Scientist: What is the target, and where does the binder sit?

Colleague: It is the phosphohistidine phosphatase SixA from Coriobacteriales. The site combines an arginine-rich pocket with a neighboring patch of nonpolar and polar side chains. All structures and changes in binding here are computed, and no measurement confirms them.

Scientist: The target sequence is: MVQTLVLVRHGDAERRGPEGDRSRRLTPGGLETLQKTYPRAFAPLRGVAGLELWSSPAVRALQTAEVVADALGVDRADIRQIPCLYDQDDRAFLDELEACPAQTLVAVGHVPFMRDLAARLAQASGPFPKGQVMAVSWDEGRPWPCGGRVLWTVTP

Our starting minibinder, with 69 residues, is: MILYINPPGEIVPIPFESDEEGERILKEHFDITLEELQRLVAESLSWVPVIDKKGKPVRLYIADEDEEI

Predicted structure:
Amino acid sequence: MVQTLVLVRHGDAERRGPEGDRSRRLTPGGLETLQKTYPRAFAPLRGVAGLELWSSPAVRALQTAEVVADALGVDRADIRQIPCLYDQDDRAFLDELEACPAQTLVAVGHVPFMRDLAARLAQASGPFPKGQVMAVSWDEGRPWPCGGRVLWTVTP
Amino acid sequence: MILYINPPGEIVPIPFESDEEGERILKEHFDITLEELQRLVAESLSWVPVIDKKGKPVRLYIADEDEEI
């Protein structure tokens, strides 16, 4: 059962992609910003056994997840593409989360979904800027799913 | 402003520059007005479920460029 969920909104992206919305890439500046910020942002999670890294299949999210993987020392090939992160399907995502055997999960996705999850699961209000990382925990017997506690955030 | 039309499995972004243009785009497929959609999004900060004129379930979202998906 996941005890720590790390929500990530993809970094700054090009306004158009060559093959539609899914193909939009990070801007060069967006990628650089993540590369400078994420080693420190993900330092608390380095070496965590059994950590899973999930991403929306959108190119901008996968590119963000690759920077996360590098920061964690996780093989990029182990990034798991999760369609409901692109579809922004909260019921499907919670079902996947509840079935996940890992204790720590990083999920890279989009707004409004990441903002909605932060508000619903941890009562964390506010915008979810591009590249923001928010760790939410259900330690100490906190009620699932809406009793999550924000452990830390990083905004690039 | 960008209107996002989300039938199952697909997100279609449609930029528009004026309320008249946005209203025209919405009226082609939906009965909801631009003003009502903006109000519902502002209240929920999330997707708004609707039924299109063909009876199919769709979700709508509207945002400026700072809140693009």

How do they meet?

Colleague: The binder's acidic tail, E65 to I69, lies among target R9, R15, R24, R60, R115 and K130. Binder W47 and Y61 rest on target P112, and binder I11 on target Y86. Each round modifies the template, the best design so far.

Scientist: What does E65S do?

Colleague: It scores level with the template, which stays. This tail position gives up its salt bridge and packing with target R15, so that pairing seems dispensable here.

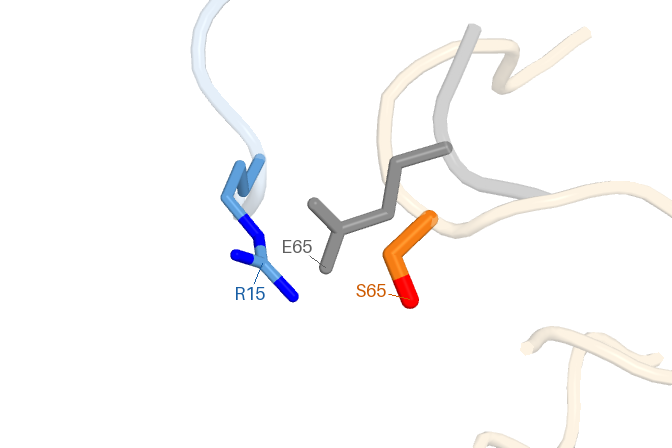
E65S beside target R15, with the old side chain gray, the new one orange and target residues blue. The close-ups each come from a single predicted structure, whose polar contacts are dashed; a bond that most other predictions lack is treated as absent in the text.

Scientist: And W47Y/Y61Q/E65K/E68M?

Colleague: That falls far below the template, with no reliable binding mode predicted. The changes alter both aromatics on target P112 and remove two acids facing basic residues, but their effects can't be separated.

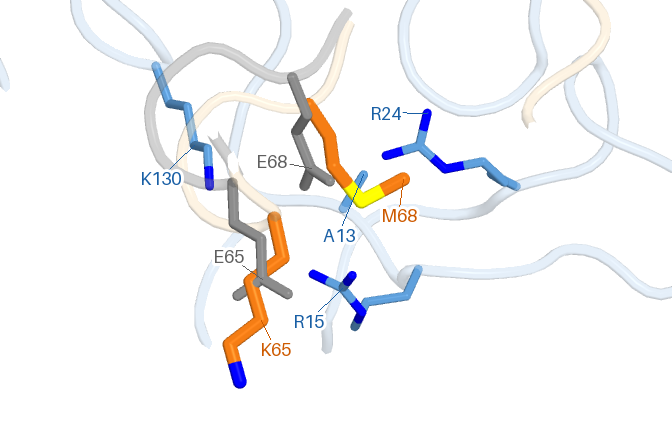
E68M and E65K with target A13, R15, R24 and K130.

Scientist: What about L45Y?

Colleague: It scores about the same and isn't kept. This loop residue hydrogen-bonds to target R115 through its backbone, as tyrosine also does. The ring adds packing against R115 without evident benefit.

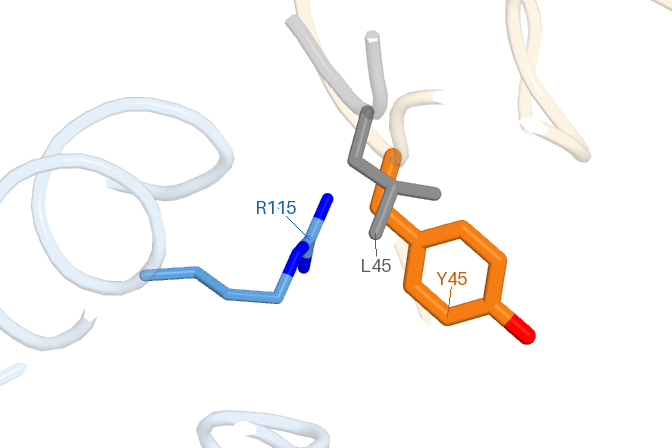
L45Y next to target R115.

Scientist: How does E68S fare?

Colleague: It scores above the template and replaces it. Serine trades salt bridges with target R24 and K130 for a hydrogen bond to R24, keeping the backbone bond to R9. Binder D66 now engages target R15 and K130, though some contacts elsewhere fade. A smaller residue may let the tail settle better.

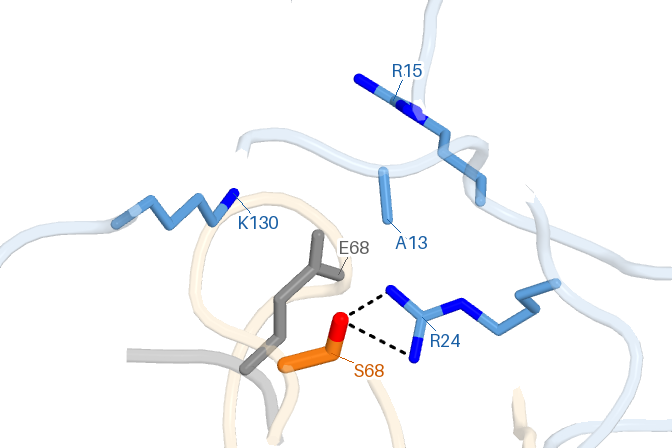
E68S among target A13, R15, R24 and K130.

Scientist: Suppose we make G9A/E67S.

Colleague: The pair scores below the template. Binder position 9, in a loop, only grazes the target before and after, as does 67. However, D66 loses its new contacts and S68 its bond to target R24. Either a stiffer loop or a less acidic tail could be responsible.

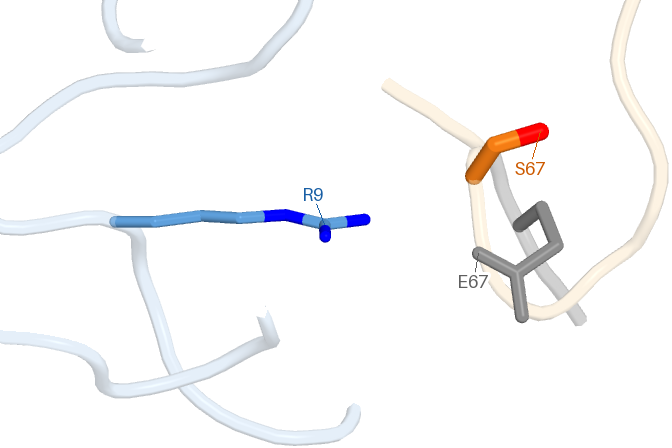
E67S near target R9.

Scientist: What comes of P13S/F16Y/E28K/E67D?

Colleague: This set ranks above the template and is carried forward. Where E67 only brushed target R9, the shorter D67 forms a salt bridge with target R115, and neighboring tail bonds rearrange. Strand residue 13 loses its packing on target D21, while 16 and 28 have no lasting contacts. The bridge is a plausible contributor, but it isn't isolated.

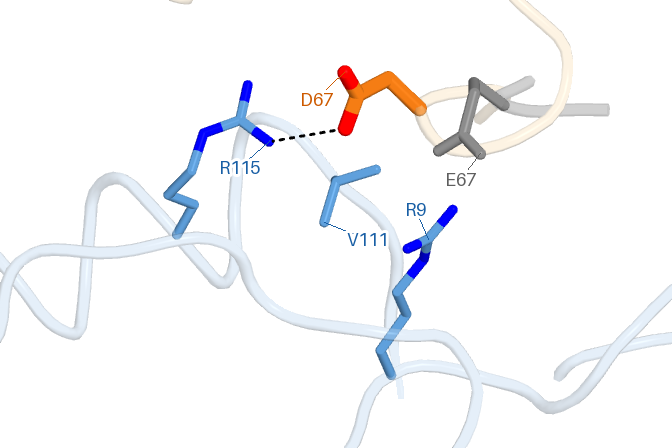
E67D with target R9, V111 and R115.

Scientist: Where does S13N/L45A land?

Colleague: Below the template. N13 merely skims target R15, D21 and R24, and A45 retains the backbone bond to R115. The tail both gains and loses bonds, so the contacts offer no clear explanation.

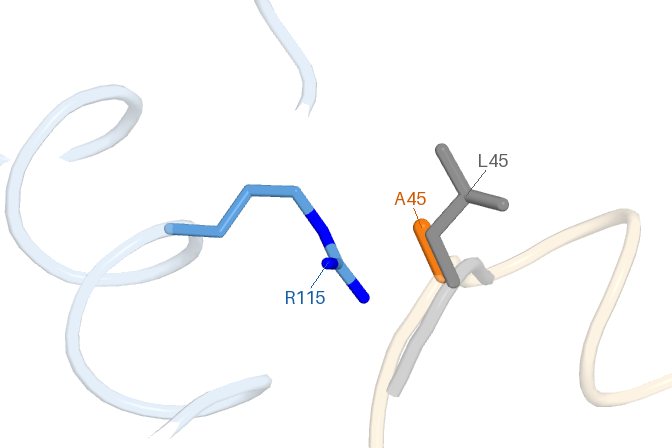
L45A beside target R115.

Scientist: And Y61A alone?

Colleague: It scores far below the template, and the complex has no dependable predicted arrangement. From its strand, tyrosine lays a ring on target P112 and hydrogen-bonds to R115. Alanine can do neither, which suggests that Y61 is an anchor.

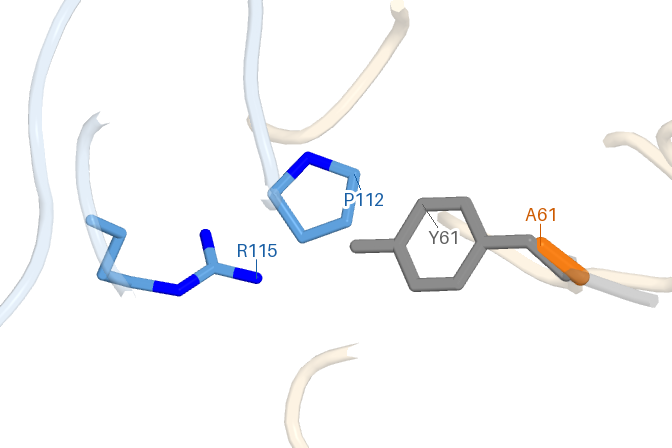
Y61A with target P112 and R115.

Scientist: What happens with P7I/K27E?

Colleague: It comes out above the template and takes its place. Neither position, in a strand and a helix respectively, holds a target contact. Yet binder N6 and G9 gain hydrogen bonds to target D87, and the tail shifts again. Replacing proline frees a backbone NH and might regularize the strand, though K27E could also contribute.

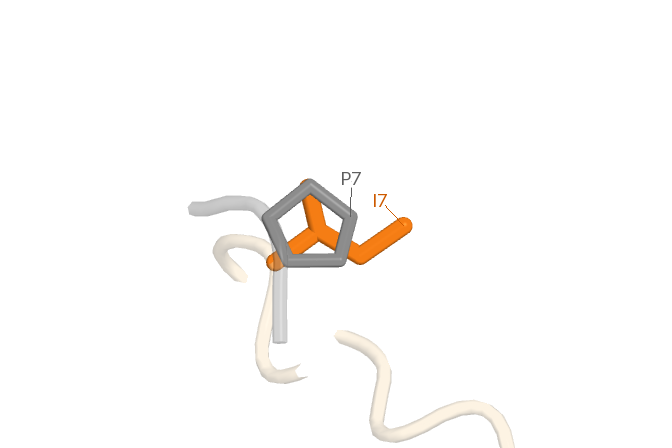
P7I, with no target residue near enough to draw.

Scientist: How about E10D/Y61F/E65K/I69S?

Colleague: The result is far below the template. F61 still covers target P112 but lacks the hydroxyl to bond with R115. K65 loses target R15, where like charges would repel. S69 exchanges backbone bonds to target R24 and R60, and packing on V111, for bonds to H10, Q88 and V111. Binder D10 stays peripheral. Any of these could matter.

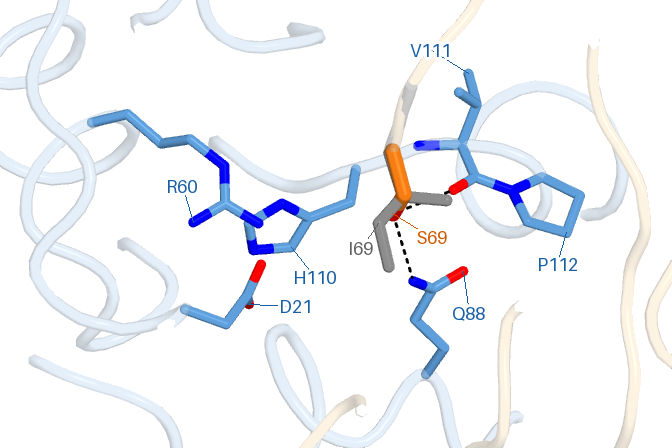
I69S amid target D21, R60, Q88, H110, V111 and P112.

Scientist: What does I11V/L45K/D66S give?

Colleague: It also scores far below the template. V11 still packs on target Y86 and K45 keeps the backbone bond to R115, but S66 loses the backbone bond to K130. Adding a positive charge and removing an acid may suit this basic site poorly.

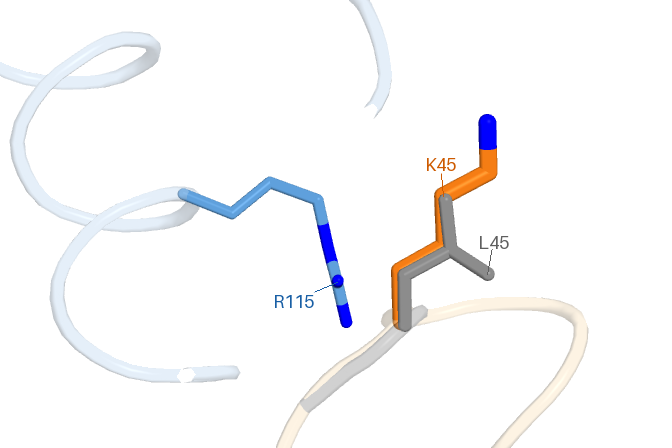
L45K alongside target R115.

Scientist: And I11Y/S13D/L45A?

Colleague: That combination drops far below the template. Y11 remains against target Y86, A45 keeps its bond and packs on R115, and D13 loses a faint contact with target D21. Repulsion between those aspartates is possible, but the contacts leave so large a drop unexplained.

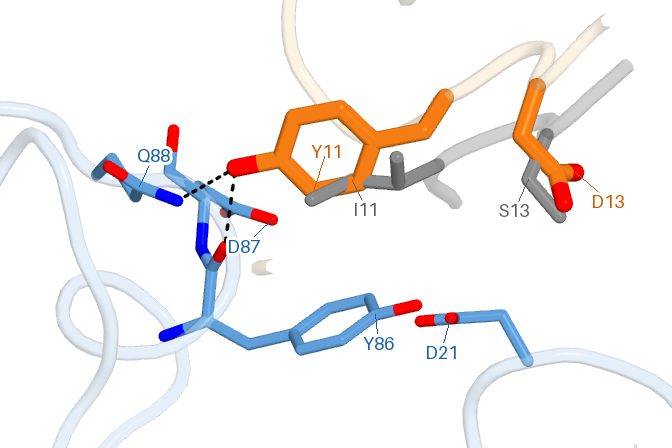
I11Y and S13D with target D21, Y86, D87 and Q88.

Scientist: What is the outcome of E10L/D67A?

Colleague: It ranks far below the template. D67, which by now pairs with target R9, loses that salt bridge as alanine. Strand position 10 makes only glancing contact either way. Losing two acids probably weakens the predicted attraction to the site.

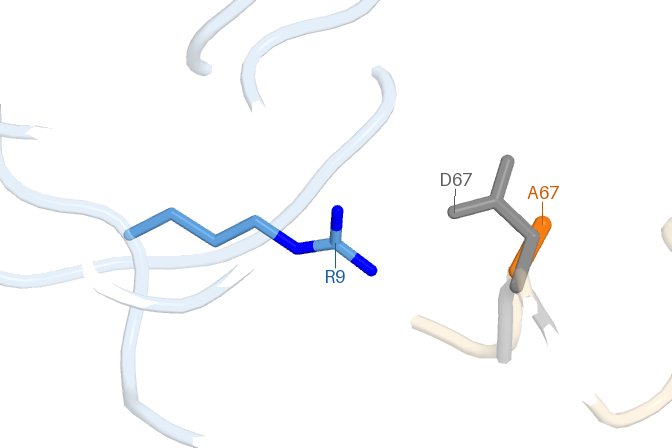
D67A near target R9.

Scientist: What about E10I by itself?

Colleague: It scores below the template. Glutamate only brushes target Y86 and D87, and isoleucine has no persistent contact. That explains little, although this position may prefer a polar side chain.

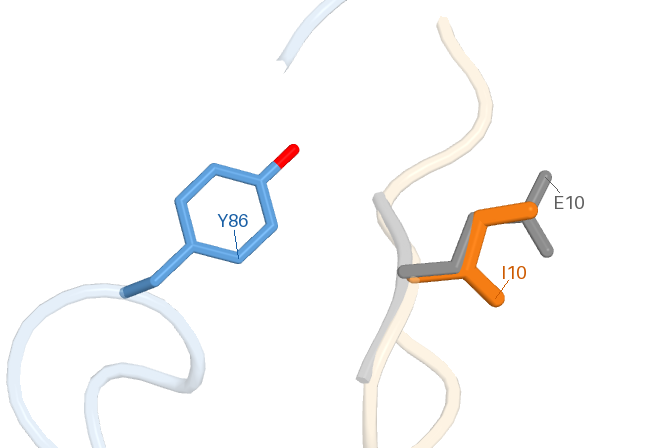
E10I near target Y86.

Scientist: How does S46N/Y61A/I69L do?

Colleague: It finishes far below the template. In the loop, N46 keeps serine's hydrogen bond to target D116 and adds packing. L69 keeps its tail contacts and also reaches target P112. A61 loses both P112 and R115, the likeliest cause given the earlier round with Y61A alone.

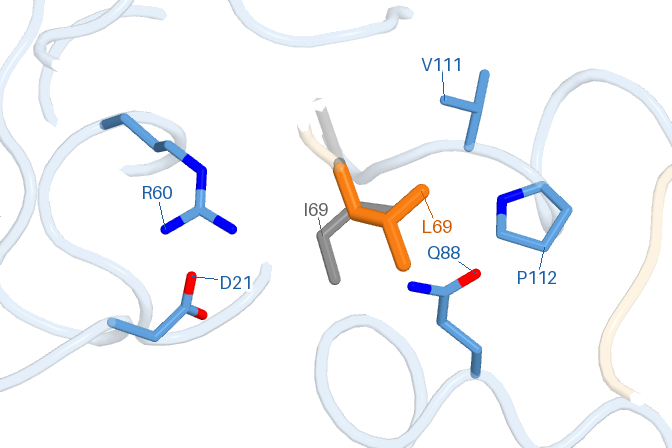
I69L with target D21, R60, Q88, V111 and P112.

Scientist: And H29S/L45G/S46W?

Colleague: It scores above the template and succeeds it. W46 gives up the hydrogen bond to target D116 but spreads across Q88, P112, F113 and D116, a surface suited to a broad ring. G45 loses the backbone bond to R115, perhaps while letting the loop accommodate tryptophan. Helix position 29 stays off the interface, and binder D67 switches from target R9 to R115. The added packing may drive the gain, but three changes share it.

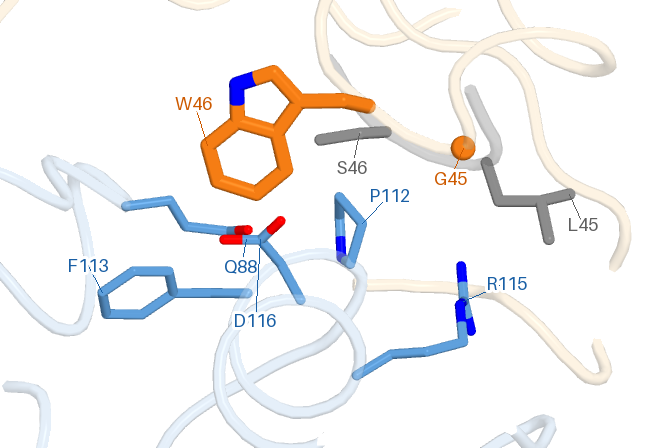
S46W and L45G with target Q88, P112, F113, R115 and D116.

Scientist: Which design is best overall?

Colleague: That one, which scores far above the start and has a confidently predicted interface. It carries P7I/P13S/F16Y/K27E/E28K/H29S/L45G/S46W/E67D/E68S.

Its sequence is: MILYINIPGEIVSIPYESDEEGERILEKSFDITLEELQRLVAESGWWVPVIDKKGKPVRLYIADEDDSI

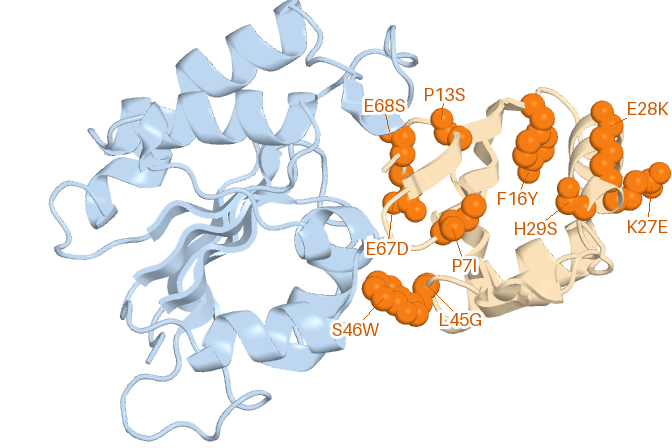
The final complex, with the target pale blue, the binder pale orange and changed side chains as orange spheres.

Scientist: So what does this target want from a binder?

Colleague: The predictions favor aromatics around target P112: binder W46, W47 and especially Y61, which also bonds to target R115. Along target Y86 to Q88, they favor nonpolar packing from binder I11 and hydrogen bonds from N6, G9 and R59.

In the basic pocket, they favor an acidic tail bound largely through its backbone, with aspartate at 67, a small serine at 68 and a nonpolar I69 against target H110 and P112. Not every salt bridge helps, as the changes at 65 and 68 suggest.

They argue against cutting Y61 to alanine or putting a greasy residue at 10. Less certainly, since those changes come in groups, they disfavor removing the acids at 66 and 67 or adding lysine beside the target's arginines.